User: The target is pyridoxamine 5'-phosphate oxidase from Methanospirillum.

Target sequence: MDQMTGHDRAITLMSEAKATVLTTIDEQGWPSTRAMLNLRNMETYPDLAPVFDSHQNDLLVYFTTNTSSGKVSQIKNNEKASVYYCDPLTWRGLMLGGVISVVSDPAIKEKIWQKDWTMYYPGGVFDPDYSILCLVPRVAKYYEYLDSVSWNPSDSQ

Starting minibinder: GELLDFSKMSSEELLAEFDKILFEIKALLGDVLEDADLSGDVVNTPAFKKLPEPLRKAIKTRAKTGSVSEEQLKEVLEARQEAMAKN

Every structure and binding outcome here is computed, not measured.

Evaluate V32E with N87Q: better binder, worse binder, or equivalent? The binder's Val32 grazes the target's Ser68 and Ser69, and Asn87 hydrogen-bonds to the target's Thr118.

Reply: Better, by prediction, so this becomes the current lead. Glu32 rests against Ser69, and Gln87 keeps the Thr118 bond. Glutamate may suit those polar serines, but neither substitution is tested alone.

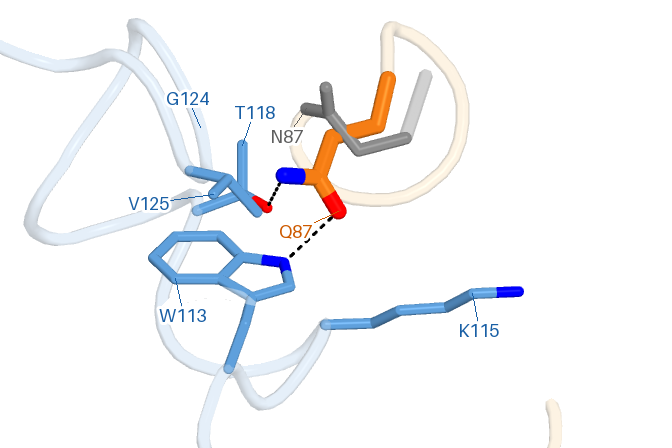
N87Q near Lys115 and Thr118, with the old side chain gray, the new one orange and target residues blue. Throughout, dashed lines are the polar contacts of just the one model drawn; the text counts only contacts that most of the models share.

User: Would L51E with Q87D change binding? Loop residue Leu51 skims the target's Met119 and Tyr120, while Gln87 bonds to Thr118.

Reply: Yes, predicted binding is far weaker, with no reliable pose. A charge beside the greasy Met119 and Tyr120 may be costly, though Asp87 could also contribute.

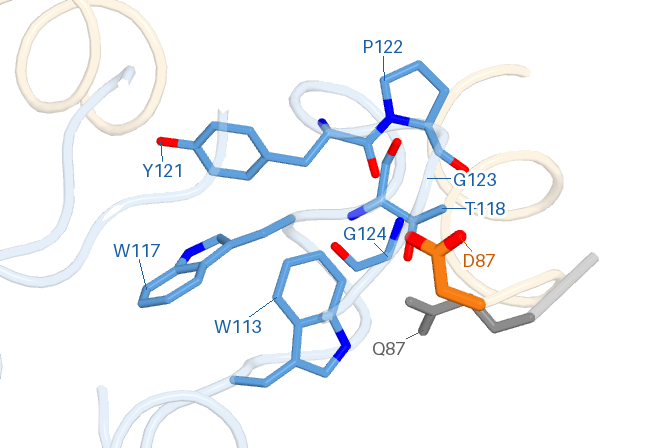
Q87D overlaid on the earlier pose, near the target's Trp117, Thr118 and Pro122.

User: With I21V and E32K, would you call the binder stronger or weaker? In its first helix, Ile21 contacts the target's Met119 and Tyr120, and Glu32 contacts Ser69.

Reply: Weaker, in the model. Val21 keeps Met119 but trades packing against Tyr120 for a backbone hydrogen bond. Lys32 bonds to the target's Ser68 and pairs with Asp129, while the binder's Lys50 loses that partner and Leu28 and Leu29 lose contacts. Those losses may outweigh the gains.

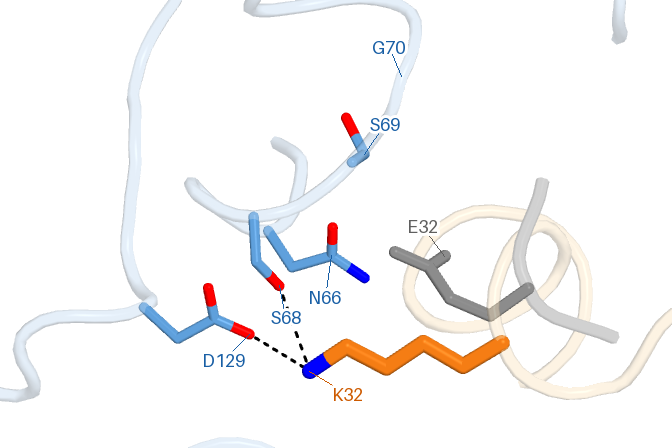
E32K with the target's Asn66, Ser68 and Asp129.

User: Evaluate A83L with M84A. In the binder's fourth helix, Ala83 touches the target's Thr118, and Met84 touches Lys115 and Asp116.

Reply: A better predicted binder, and the new lead. Leu83 reaches Met119 as well as Thr118, while Ala84 keeps only Lys115. Extra hydrophobic coverage of Met119 plausibly helps, although the two effects cannot be separated.

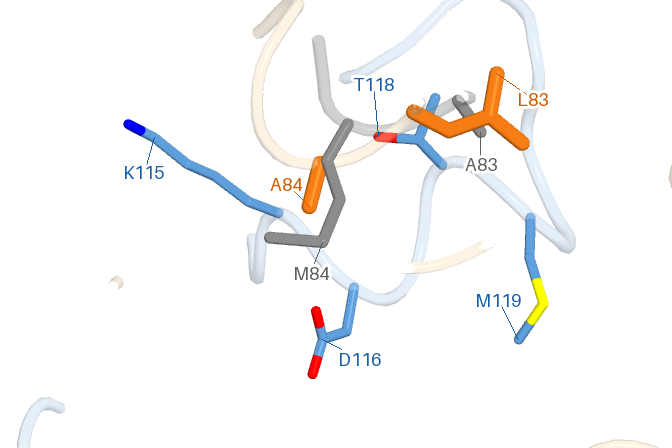
M84A and A83L beside the target's Lys115, Asp116, Thr118 and Met119.

User: Would I25F with D31Y bind any differently? Ile25 lies against the target's Tyr120. Asp31 salt-bridges to its Arg34 and hydrogen-bonds to Ser69 and the Lys71 backbone.

Reply: No, essentially no differently in the prediction, so the lead stays. Phe25 still meets Tyr120, and Tyr31 gives up the polar network to lean on Arg34. New backbone hydrogen bonds from the binder's Ile21 and Leu28 may compensate.

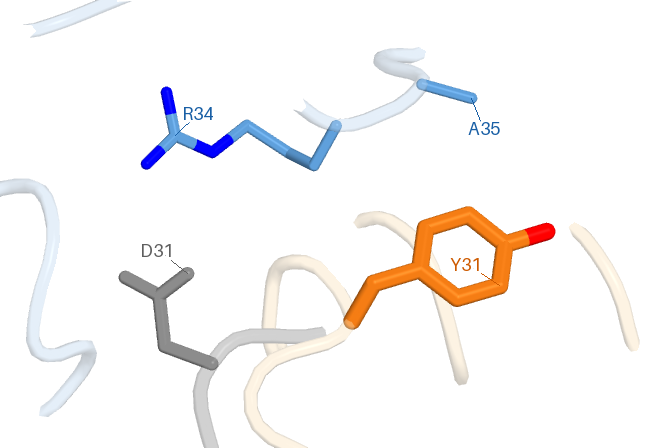
D31Y by the target's Arg34 and Ala35, with the old binder overlaid on the new pose.

User: Would D31N with L55M be stronger or weaker? Asp31 holds that same network, and Leu55, in the third helix, touches the target's Met119.

Reply: Much weaker, as modelled. Met55 retains Met119, but Asn31 only brushes the target's Ser32, Arg34 and Gln74. Perhaps the polar bonds are lost without compensation this time, though Met55 may share the blame.

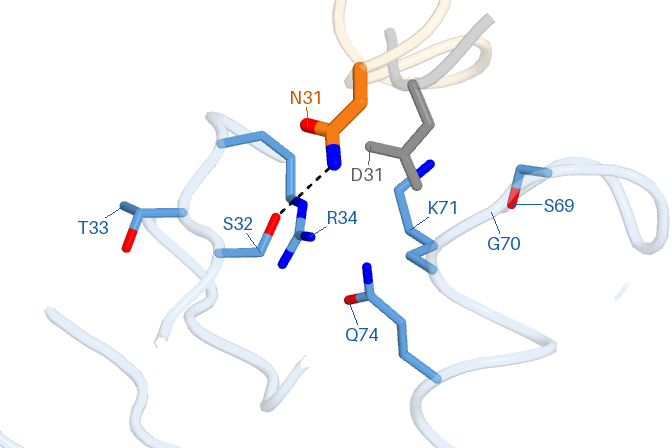
D31N near the target's Arg34, Ser69, Lys71 and Gln74.

User: Evaluate A27F with V76F. Ala27 nestles against the target's Met36 and Leu37, and Val76 scarcely reaches Met119.

Reply: A far worse predicted binder, with no dependable placement. A ring may not fit where alanine sits so close, but Phe76 adds bulk too.

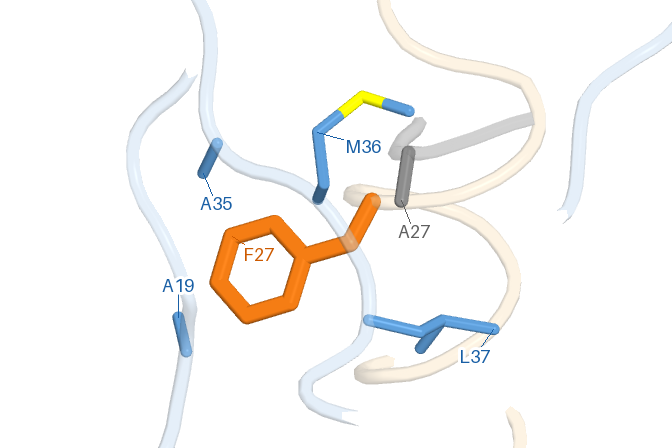
A27F with the target's Ala19, Met36 and Leu37.

User: Would I25L with R80Y alter binding? Ile25 contacts the target's Tyr120, and Arg80 lies along its Asp116 and Met119.

Reply: Yes, it is expected to bind far more weakly, and the pose is uncertain. Removing a positive charge beside Asp116 seems the more disruptive change, though this pair cannot establish that.

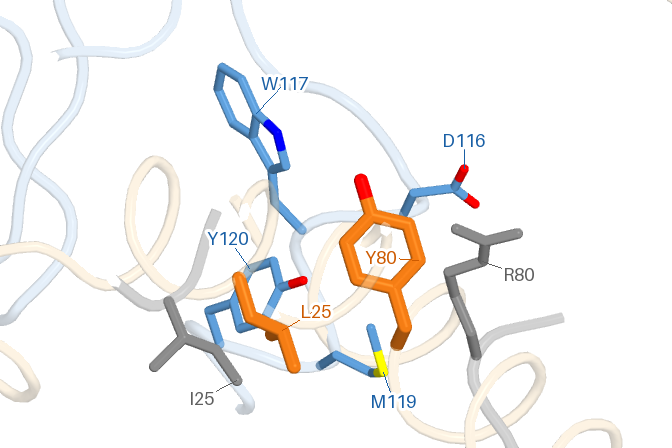
R80Y and I25L overlaid on the earlier pose, near the target's Asp116, Met119 and Tyr120.

User: Stronger or weaker with L28M and L29F? Leu28 touches the target's Leu37, Thr64, Tyr120 and Tyr121, with a backbone hydrogen bond to Thr65. Leu29 touches Asn66.

Reply: Stronger, by prediction, and both carry forward. Met28 swaps Leu37 for Trp117 and adds a backbone bond with Asn66, while Phe29 extends to Tyr120 and Tyr121. Together, a flexible chain and a ring probably fill this aromatic patch more fully.

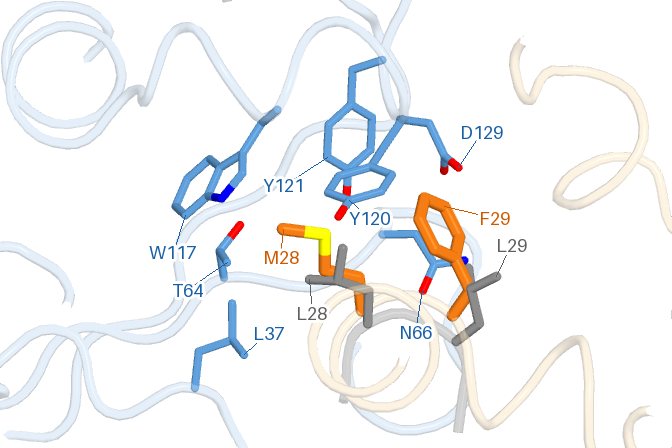
L28M and L29F among the target's Asn66, Trp117, Tyr120 and Tyr121.

User: Evaluate L51F alone. Leu51 now rests on the target's Tyr120.

Reply: A better binder in the model, making it the current lead. Phe51 stays on Tyr120, and the binder's Lys50 gains contact with the target's Pro122, although Glu24 loses a hydrogen bond to Tyr45. A broader nonpolar face likely suits the tyrosine, which also fits the poor result with glutamate here.

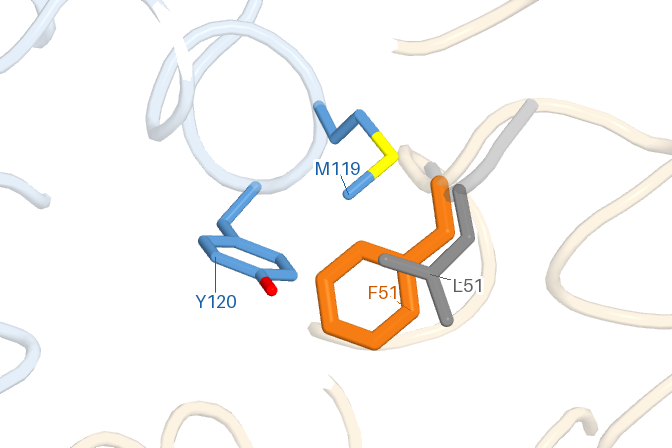
L51F beside the target's Met119 and Tyr120.

User: Would A84K make a difference? Ala84 touches the target's Lys115.

Reply: Yes, computed binding is far weaker, and no convincing pose emerges. Methionine was accommodated here earlier, so repulsion from Lys115 is a likelier cause than length alone.

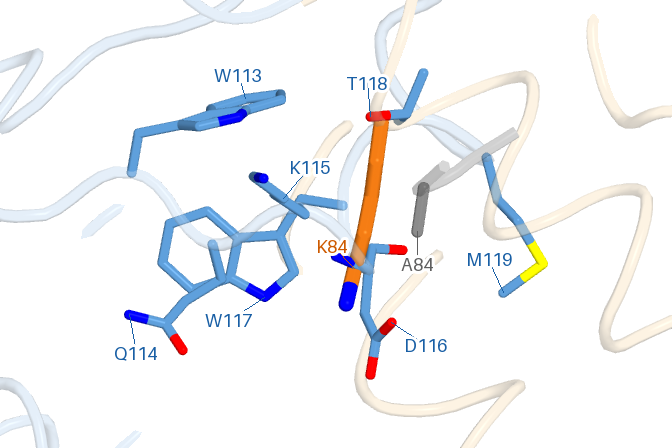
A84K overlaid on the earlier pose, near the target's Lys115 and Asp116.

User: Would you call I25L with K74R stronger or weaker? Ile25 meets the target's Tyr120, while Lys74 has no consistent partner on the target.

Reply: Neither; it is predicted to be comparable, and the lead stands. Leu25 keeps Tyr120, and Arg74 finds no steady contact either. Both presumably preserve the local chemistry.

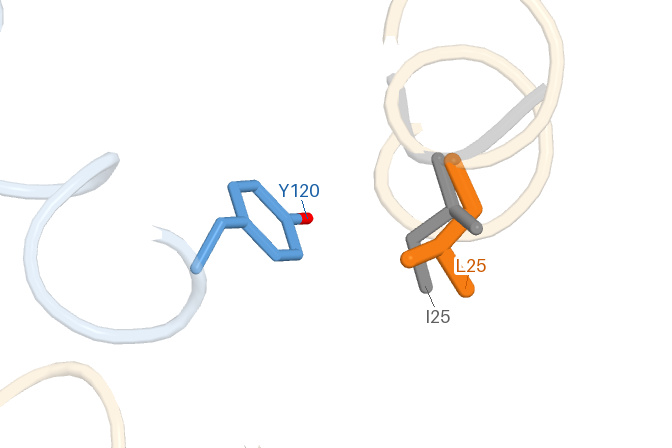
I25L against the target's Tyr120.

User: Evaluate K50R with R80F. Lys50 touches the target's Pro122. Arg80 contacts Met119 and now forms a salt bridge with Asp116.

Reply: Far worse, the model says. Arg50 gains a salt bridge to the target's Asp127. Phe80 still touches Asp116 and Met119 but cannot pair charges, and the binder's Gln87 slips off Thr118. Both designs with a ring at 80 fare badly, suggesting that this arginine matters, though neither isolates it.

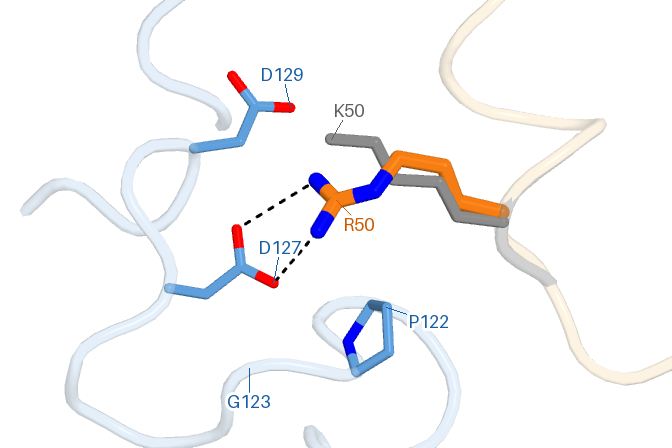
K50R near the target's Pro122, Asp127 and Asp129.

User: Would A27K with M28P bind differently? Ala27 adjoins the target's Met36 and Leu37. Met28 sits in the aromatic patch, its backbone bonded to Thr65 and Asn66.

Reply: Yes, far more weakly by prediction, without a trustworthy pose. Proline could distort the helix and those backbone bonds, while lysine brings bulk and charge to a snug nonpolar spot. Either might be enough.

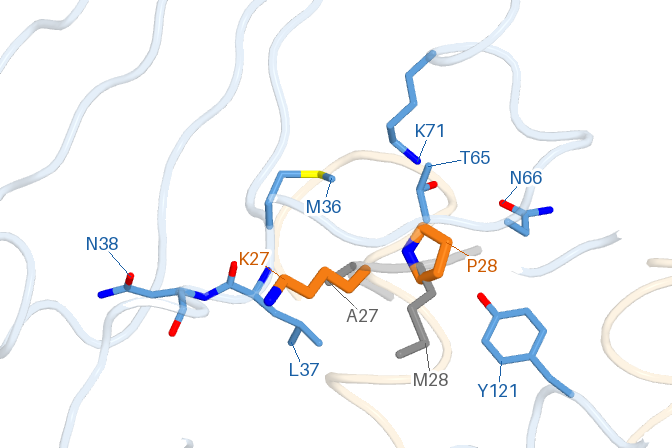
M28P and A27K overlaid on the earlier pose, near the target's Met36, Leu37, Thr65 and Asn66.

User: Stronger or weaker with just I25L, at the contact with the target's Tyr120?

Reply: Neither; modelled binding is much as before, and the lead keeps Ile25. Leucine makes the same contact. That tolerance points toward R80Y as the problem in their earlier pairing, although the lead has changed since.

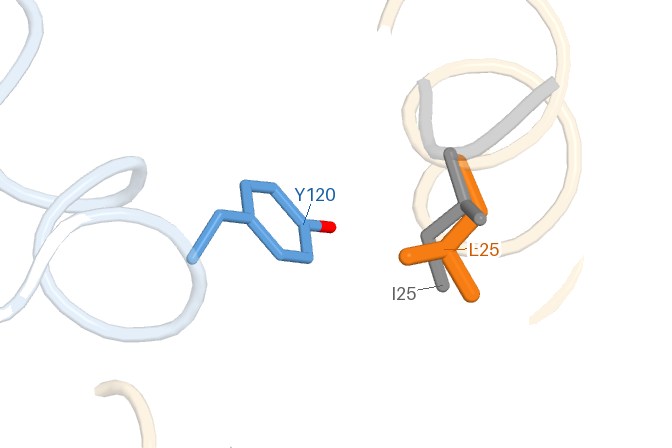
I25L next to the target's Tyr120.

User: Evaluate F23I. Phe23 lies across the target's Ala19 and Leu37.

Reply: A far worse predicted binder, with no settled pose. Isoleucine is hydrophobic too, so the ring's reach and flat shape probably matter.

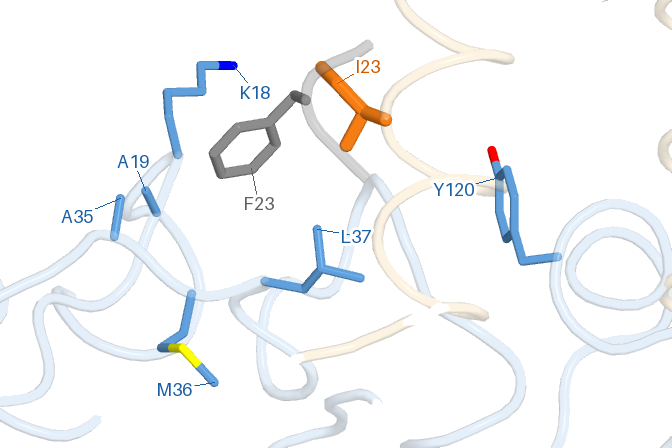
F23I overlaid on the earlier pose, near the target's Ala19, Ala35 and Leu37.

User: Which design is best overall, and what does this target want?

Reply: The best carries L28M, L29F, V32E, L51F, A83L, M84A and N87Q. It is predicted to bind far better than the start, with a confidently modelled interface.

Final sequence: GELLDFSKMSSEELLAEFDKILFEIKAMFGDELEDADLSGDVVNTPAFKKFPEPLRKAIKTRAKTGSVSEEQLKEVLEARQELAAKQ

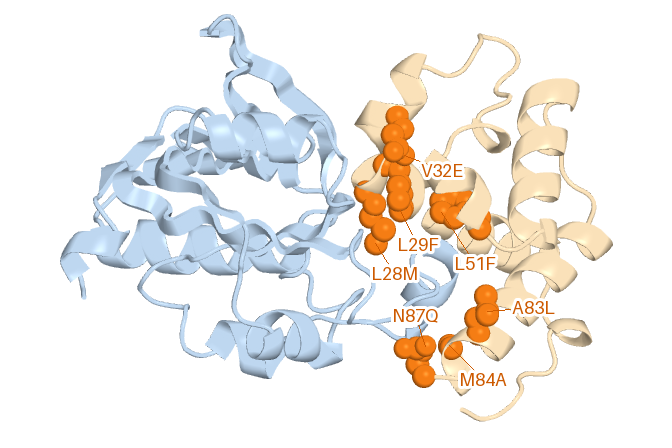
The final complex, with the target pale blue, the binder pale orange and side chains that differ from the start as orange spheres.

The predictions favor hydrophobic coverage of the target's Trp117, Met119, Tyr120 and Tyr121, supplied by the binder's Ile21, Met28, Phe29, Phe51, Leu55 and Leu83. Position 25 accepts isoleucine, leucine and apparently phenylalanine. Beside the target's Leu37, they favor a ring at binder position 23 and probably a small residue at 27.

Polar contacts frame this core. The binder's Glu24 bonds to the target's Tyr120, Glu32 to Asn66, and Arg80 to Asp116. Asp31 engages Ser69 through Lys71, though one design does without it at no clear cost.

The clearest changes to avoid are isoleucine at 23 and lysine at 84, each predicted to be very harmful alone. Paired substitutions also caution against bulk at 27, proline at 28, a charge at 51 and a ring in place of Arg80.